Sequence changes at a modelled antibody interface on a RadC-like JAB domain

The surface covered by the binder combined a greasy helical patch, exposed arginines, the edge of a strand and a flexible tail at the end of the chain shown. It belonged to a RadC-like JAB domain-containing protein from an unclassified Sphingomonas, and the binder was an antibody Fv, a paired heavy-chain and light-chain variable domain. Every structure described here, and every gain, loss or tie, was computed, not measured. Residues were numbered sequentially along each chain as shown, not by an antibody scheme.

Target: MAVGPMIDRASELGSASLILVHNHPSGDPTPSRQDIELTLKISAEAGRHDIVVIDHLIVGAEKIYSFHRAGLLA

Starting design: VH: QVQLQQPGAELVKPGTSMKLSCKASGYSIDGATMHWVKQRPGQGLEWIGMIIPLVGNTKYNENFKSKATLTVDKSSSTAYMQFSSLTSEDSAVYYCVRIDPPLDIDDDGVIYWGQGTTLTVSS VL: DIVLTQSPASLAVSLGQRATISCRASESVDIYGFSLLHWYQQKPGQPPKLLIFRASNLESGIPVRFSGSGSRTDFTLTINPVEADDVATYYCHQTLRVETTFGSGTKLEIK

Structure prediction before any mutation:
Amino acid sequence: MAVGPMIDRASELGSASLILVHNHPSGDPTPSRQDIELTLKISAEAGRHDIVVIDHLIVGAEKIYSFHRAGLLA
Amino acid sequence: QVQLQQPGAELVKPGTSMKLSCKASGYSIDGATMHWVKQRPGQGLEWIGMIIPLVGNTKYNENFKSKATLTVDKSSSTAYMQFSSLTSEDSAVYYCVRIDPPLDIDDDGVIYWGQGTTLTVSS
Amino acid sequence: DIVLTQSPASLAVSLGQRATISCRASESVDIYGFSLLHWYQQKPGQPPKLLIFRASNLESGIPVRFSGSGSRTDFTLTINPVEADDVATYYCHQTLRVETTFGSGTKLEIK
């Protein structure tokens, strides 16, 4: 998913904040290195448009990982 | 069992640069965040900044951006804080603090504190 | 930054009595119904020791005479009954933001 178009859409909708959600087909919600890198990139780009990424949630089979609870988002 | 190993004391002269270390034993620091905290004699805990070891990203307290640089050596599981040009105002105890994230939104993370390094900057 | 205001700055309590320490945050420290506010004990020459996490949860190995309460902006650490070993400085700590902050501390003494 391209970061620029996502943030442009949120800005067009007048959003002040975002919560990102996706799932892992494996059922294990532990983020990959790529998940972390992408999340930080999205947060930085959103910040340039005065949009706050409140959290990124990864939904697994029985667990939900929260980037905010992990200390990776401000 | 995670433990954070810091040197107990460092004595240095003003105007020098140096690097404080924090070695994690137990398991990899890649899934955690590593924070640094300053405490001068007479109290107060002051957050310096953090690094995400897996990806190398950092965030700093504005008051420390020109003073400190955070890095990690993944191969040795060691975090570093490097000072630019030390002054007597840098004399303090410095703690590394590792935060292991909860694996589920309903669980708890774990916070580990190093024993602290007492840095003395003396002419 | 989220400012944490502790009161009182110092407190003298008789053995066996109750000590109450307040921490007020400049803005809510809650997310998803969790208060990301923690309490530490620090004795001279030692790192802070976690007592209470997420406002009211007792850390493993900490005596039940320590308890915490509160949410959003107003939090309380209670020590009841106070024992001699409790002479220390106590700090609140928020982790809602990456830029974590600490209260200024409350020194507890036995009178």

In the starting model, the heavy chain covered the helix bearing target R33, I36, E37 and L40. Heavy-chain L54 and V55 packed there, and the backbone of L54 hydrogen-bonded to R33. The third heavy-chain loop lay along target K63, I64 and S66 and reached R69 and A70. The light chain approached target D55 through Y32, and H68 through I31 and L96. Two like-charge pairs stood out: heavy-chain K74 near target R33, and light-chain R54 near target R69. Each mutant below was built on the running best at that point.

The first mutant carried the heavy-chain swap V55->D. Its predicted affinity fell far below that of the starting design, which remained the running best. V55 had packed on target R33, I36 and E37, whereas the mutant gave no reliable placement from which new contacts could be read. A likely reason is that a charged group replaced a greasy one beside I36 and the like-charged E37.

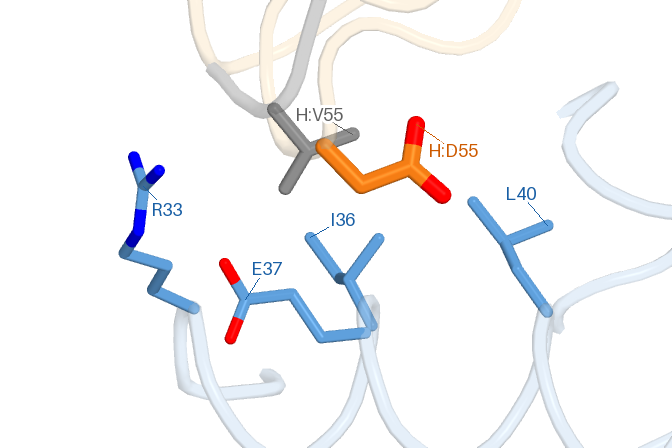
Heavy-chain V55->D near target R33, I36, E37 and L40, with the old side chain gray, the new one orange, target residues blue, and the mutant laid onto the earlier pose. Each close-up shows one of several predicted models, with close polar atoms joined by dashes; the description keeps to bonds found in a majority of the models.

Two light-chain swaps came next, I31->S/R54->Y. Together they were computed to be highly unfavorable, and the starting design was kept. I31 had packed on target H68, while R54 had sat near the like-charged R69. Removing that positive charge might have been expected to help, so the loss of greasy bulk at position 31 may have mattered more, but the pair was not separated and the modelled pose was uncertain.

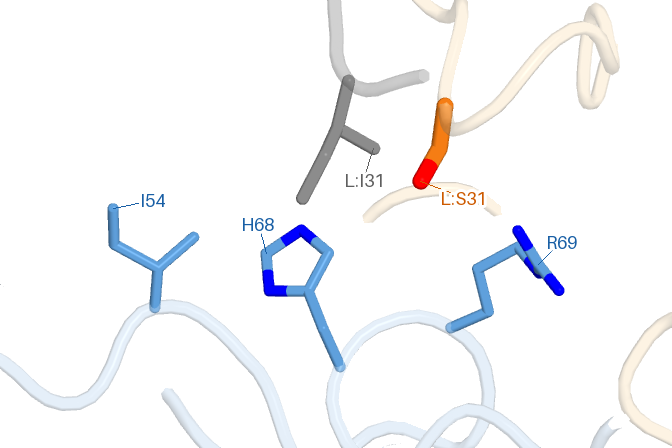
Light-chain I31->S beside target I54, H68 and R69.

The same light-chain position was then given a different side chain, I31->L. Predicted affinity hardly moved, and the swap was not carried forward. L31 still packed on target H68 and also reached R69. Isoleucine and leucine are similar in size and greasiness, which probably explains the tie.

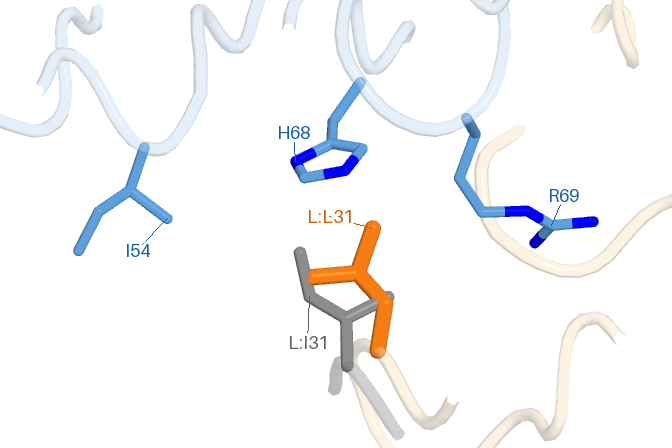
Light-chain I31->L beside target I54, H68 and R69.

The next mutant joined two heavy-chain swaps, L54->I/L103->F. It was far inferior by the score, leaving the starting design in place. L54 had packed on target R33, and L103 had made only light contact with K63, I64 and Y65. The mutant's placement was not dependable. Both swaps changed side-chain shape while keeping it greasy, so a poorer fit is possible, but neither could be blamed alone.

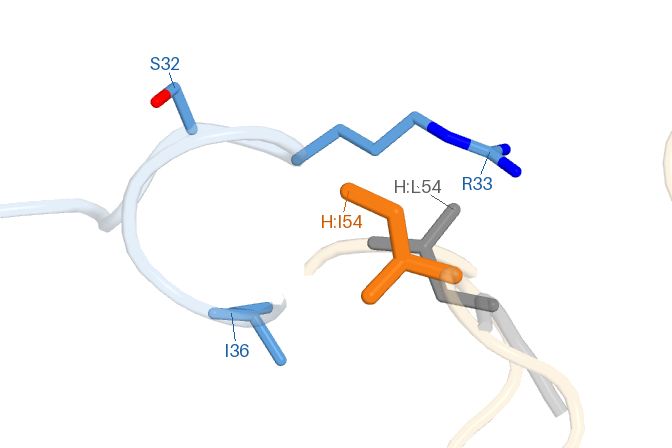
Heavy-chain L54->I beside target S32, R33 and I36.

Heavy-chain L103->F/D108->N was then combined with light-chain Y32->T. Predicted affinity again dropped steeply, and the triple mutant was set aside. Heavy-chain D108 had only grazed target R69, but light-chain Y32 had both packed on target D55 and hydrogen-bonded to it. Threonine has no aromatic ring with which to cover that site, a plausible cause, though three swaps were mixed and no trustworthy pose emerged.

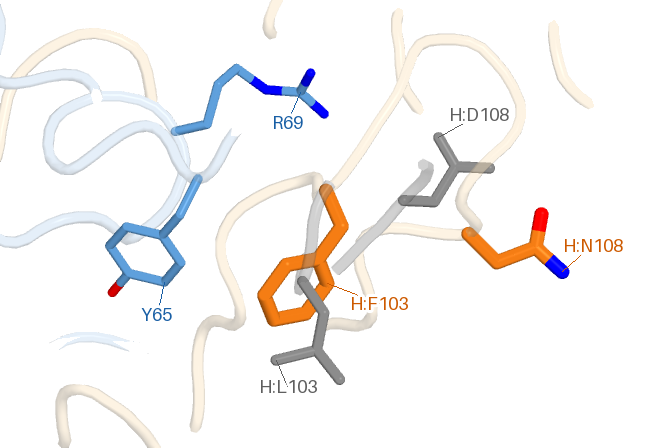
Heavy-chain L103->F and D108->N near target Y65 and R69, with the mutant laid onto the earlier pose.

Another pairing put L103->P in the heavy chain and V98->I in the light chain. This mutant was computed to be more favorable than the starting design and became the running best. P103 kept a light touch on target K63 and I64 but lost the one to Y65. I98, by contrast, now packed on target L72, L73 and A74, where V98 had made only glancing contact. The larger greasy side chain offers a reasonable explanation, although the contribution of P103 was not isolated.

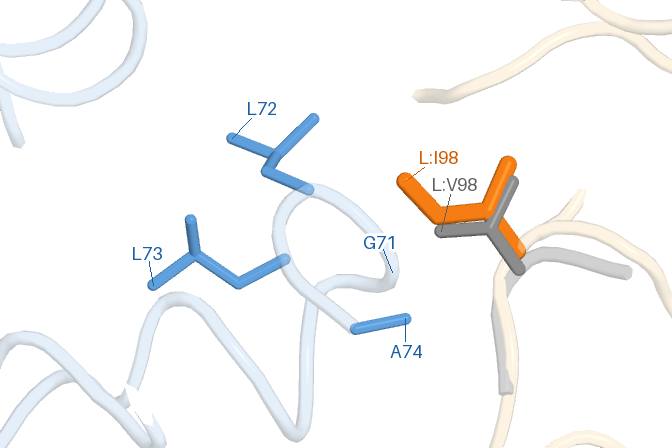
Light-chain V98->I beside target G71, L72, L73 and A74.

With both of those swaps retained, light-chain L96->Y was tested alone. It was superior by the score and was carried forward in turn. Position 96 packed on target H68 before and after, and its backbone hydrogen bond to H68 also persisted, while light-chain I98 gave up its packing on A74. The gain therefore did not come from a new contact partner; an aromatic ring against the H68 ring may simply have been a better match than leucine.

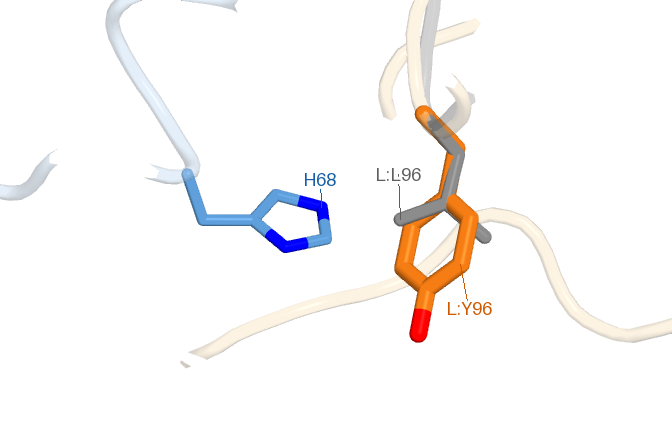
Light-chain L96->Y beside target H68.

Arginine was then placed at two light-chain positions at once, I31->R/Y96->R. The mutant was predicted to bind far more weakly, and the running best stood. Both original residues had packed on target H68, and no firm pose replaced that arrangement. Two added positive charges close to target R69 probably repelled it, but the separate costs remained unknown.

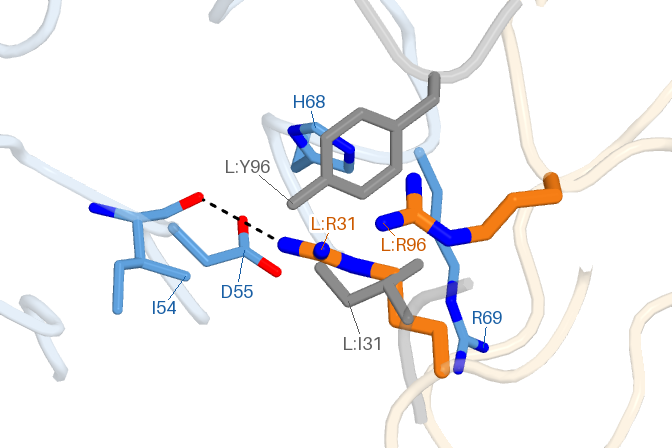
Light-chain I31->R and Y96->R near target I54, D55, H68 and R69.

Light-chain F34->L followed as a single swap. The computed change was neutral, so F34 was retained. F34 had only brushed target R69, whereas L34 packed on it. The extra contact evidently added little by itself, and nothing else in the contacts accounts for the tie.

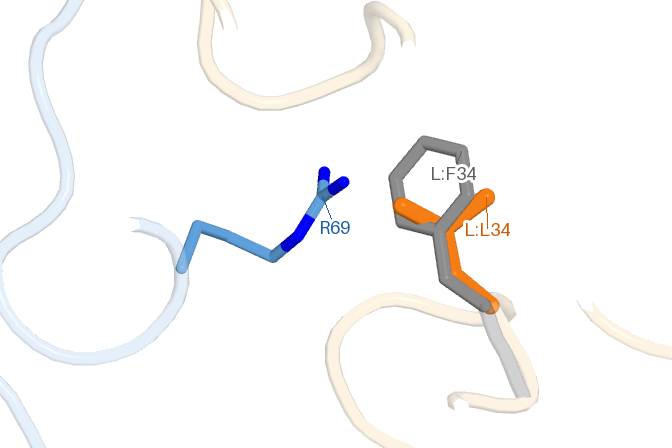
Light-chain F34->L beside target R69.

Position 34 of the light chain was next changed by F34->Y. This mutant too was level with the running best in predicted affinity and was not adopted. Y34 made the same slight contact with target R69 as F34 had. The added hydroxyl gained no visible partner, consistent with the lack of effect.

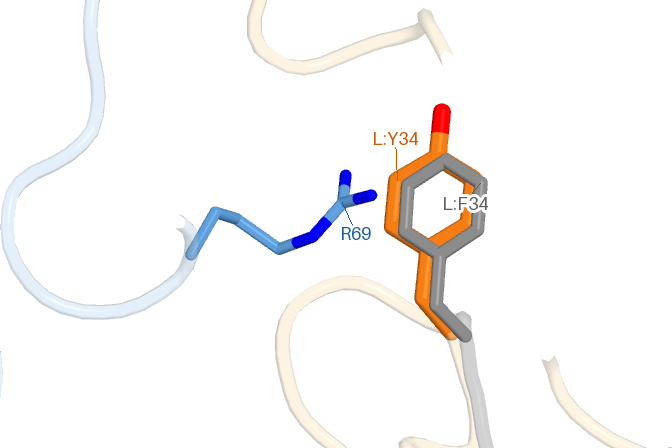
Light-chain F34->Y beside target R69.

A triple mutant then combined heavy-chain V110->P with light-chain F34->L/N57->K. Predicted affinity rose, and all three swaps entered the running best. L34 again packed on target R69, but that swap alone had been neutral. Neither position 110 nor position 57 held a steady target contact before or after. The gain thus belonged to the combination, and the contacts did not show its source.

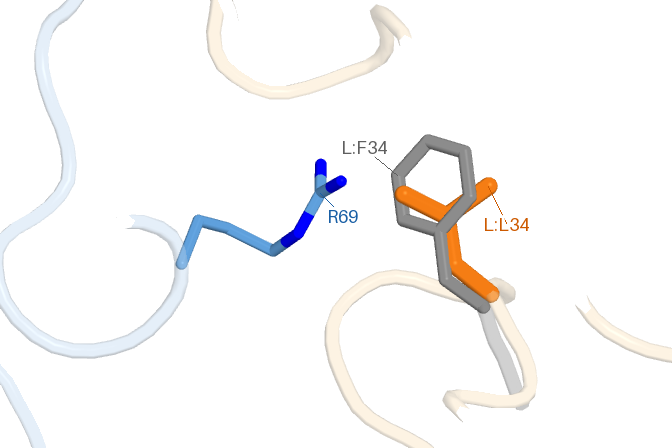
Light-chain F34->L beside target R69.

Light-chain Y32->D was tried alone on this new background. It was computed to be strongly unfavorable and was rejected. Y32 had packed on target D55 and hydrogen-bonded to it, and the mutant offered no secure pose. Loss of the aromatic ring is the likeliest reason, with a second acid beside D55 an added burden.

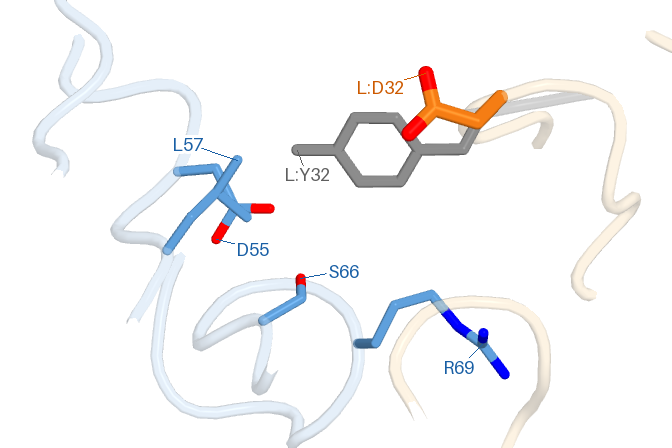
Light-chain Y32->D near target D55, L57, S66 and R69, with the mutant laid onto the earlier pose.

The opposite charge was examined at the same light-chain position with Y32->K. This mutant was also far inferior by the score, and Y32 stayed. A positive side chain might have been expected to suit target D55, yet no convincing placement resulted. Charge attraction evidently did not make up for the missing ring.

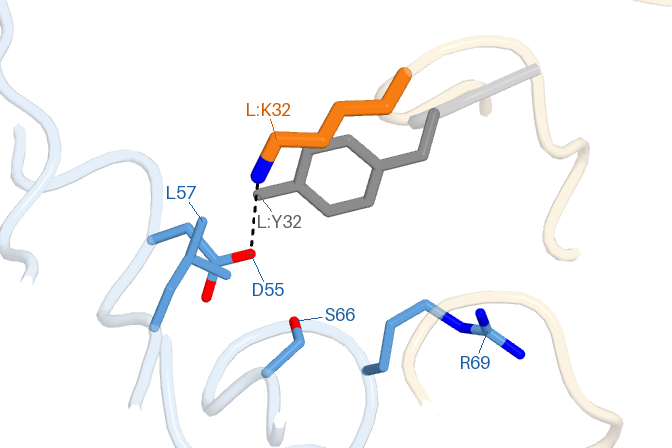
Light-chain Y32->K near target D55, L57, S66 and R69.

Two light-chain tyrosines were replaced together in Y32->L/Y96->E. Predicted affinity fell sharply, and the running best was unchanged. The swaps removed the aromatic rings that had packed on target D55 and H68, respectively. Leucine is greasy but cannot make the side-chain hydrogen bond of Y32, which may have contributed; the share due to E96 could not be told, and the pose was unresolved.

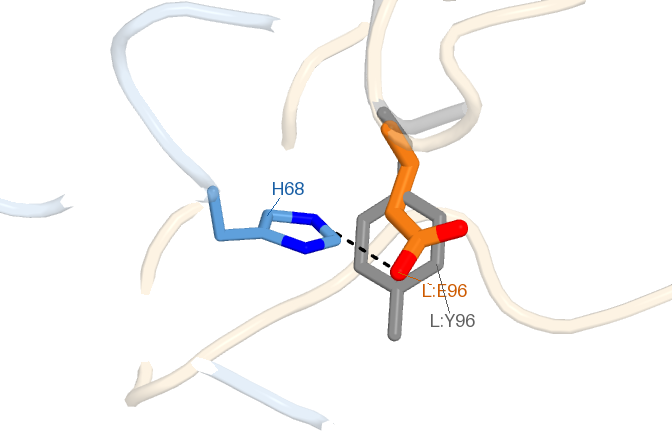
Light-chain Y96->E beside target H68.

The following mutant paired heavy-chain P102->E with light-chain L34->W. It was computed to be far less favorable, and neither swap was kept. P102 and L34 had both packed on target R69. A glutamate could in principle attract that arginine, so charge does not explain the loss. The bulk of tryptophan may have been hard to fit, but without a clear pose this stayed conjecture.

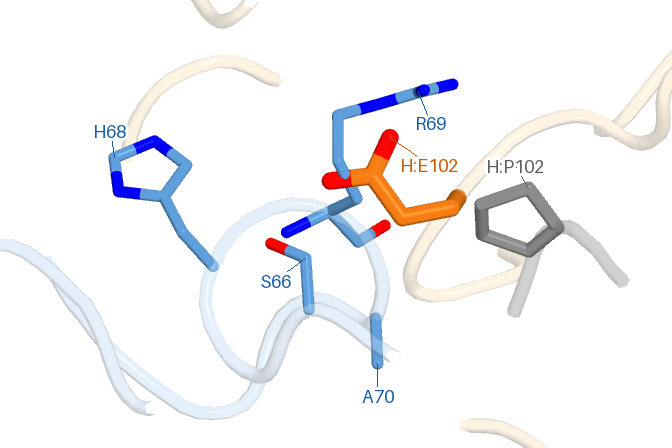
Heavy-chain P102->E near target S66, H68, R69 and A70, with the mutant laid onto the earlier pose.

Heavy-chain P101->I was next joined to light-chain R97->D. By the score this mutant was much inferior, and it was discarded. I101 packed on target Y65 and A70 just as P101 had, while D97 lost a slight contact with A74. Elsewhere, heavy-chain L54 no longer packed on target R33, V55 no longer packed on E37, and light-chain I98 exchanged L72 for G71. These scattered losses fit the decline but do not reveal which swap caused it.

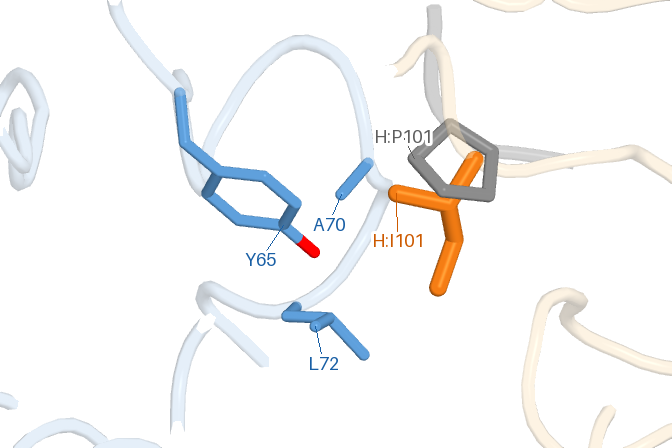
Heavy-chain P101->I beside target Y65, A70 and L72.

A further triple mutant combined heavy-chain D104->I/I105->G with light-chain Y96->Q. Predicted affinity collapsed relative to the running best, which was retained. D104 had packed on target K63 and hydrogen-bonded through its side chain to the backbone of I64; I104 only packed on I64. G105 and Q96 held no steady contacts, ending the backbone hydrogen bonds of I105 to target I64 and R69 and that of Y96 to H68. The whole pose also shifted. Losing polar and greasy anchors together is a sufficient explanation, without ranking the three.

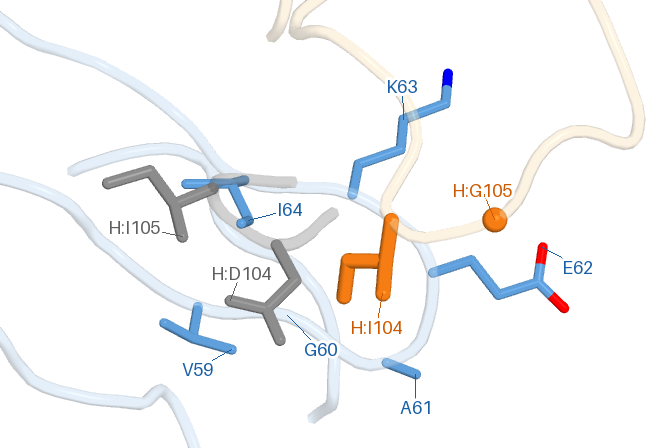
Heavy-chain D104->I and I105->G near target V59, G60, A61, E62, K63 and I64, with the old binder laid onto the new pose.

Heavy-chain P102->F/D108->A was then combined with light-chain I98->G. The mutant was predicted to be far weaker, and its swaps were dropped. P102 had packed on target R69, D108 had touched it lightly, and I98 had packed on L72 and L73. Glycine has no side chain to cover those two leucines, a probable part of the loss, though the three effects were entangled and the pose was unclear.

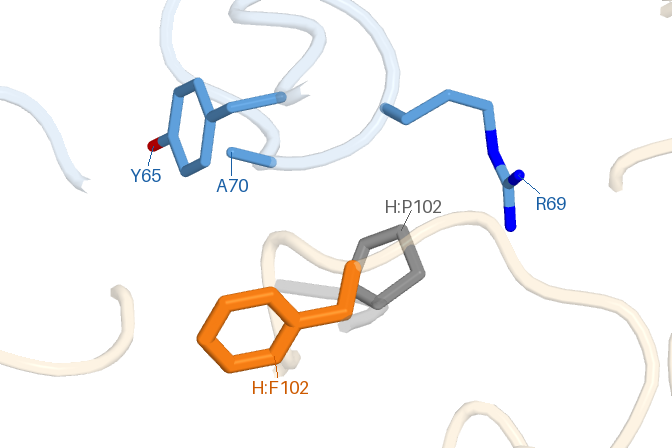
Heavy-chain P102->F beside target Y65, R69 and A70, with the mutant laid onto the earlier pose.

The overall best was therefore the mutant that had introduced heavy-chain V110->P with light-chain F34->L/N57->K, on top of heavy-chain L103->P and light-chain V98->I and L96->Y. Its predicted affinity was far above that of the starting design, and its modelled interface carried moderate confidence.

Final design: VH: QVQLQQPGAELVKPGTSMKLSCKASGYSIDGATMHWVKQRPGQGLEWIGMIIPLVGNTKYNENFKSKATLTVDKSSSTAYMQFSSLTSEDSAVYYCVRIDPPPDIDDDGPIYWGQGTTLTVSS VL: DIVLTQSPASLAVSLGQRATISCRASESVDIYGLSLLHWYQQKPGQPPKLLIFRASKLESGIPVRFSGSGSRTDFTLTINPVEADDVATYYCHQTYRIETTFGSGTKLEIK

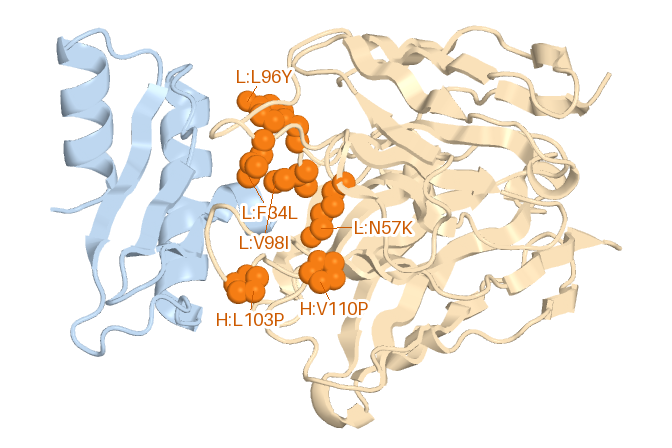
The whole final complex, with the target pale blue, the binder pale orange, and side chains that differ from the start shown as orange spheres.

Taken together, the predictions favored a binder that met this target with well-fitted greasy and aromatic side chains, supported by a few polar anchors. The clearest requirement was tyrosine at light-chain 32, against target D55: aspartate and lysine each failed alone there, and threonine and leucine failed in combinations. At light-chain 96, tyrosine was favored over leucine against target H68, while arginine, glutamate and glutamine appeared only in losing combinations. Light-chain 31 accepted isoleucine or leucine, with serine and arginine doubtful. Isoleucine at light-chain 98 seemed to suit the target tail at L72 and L73. Light-chain 34 was tolerant, since phenylalanine, leucine and tyrosine scored alike, though tryptophan was suspect.

In the heavy chain, the predictions favored a greasy residue at 55 over target I36, and an acid there was to be avoided. Leucine at 54, proline at 101 and 102, and D104 with I105 along target K63 and I64 were best left alone, although their replacements were tested only in company. Proline at 103 belonged to a winning pair, while phenylalanine there appeared only in losing mixtures. The like-charge pairs at target R33 and R69 persisted in the final model. Only the one at R69 was probed, by a swap made alongside another, so whether relieving either would help remained open.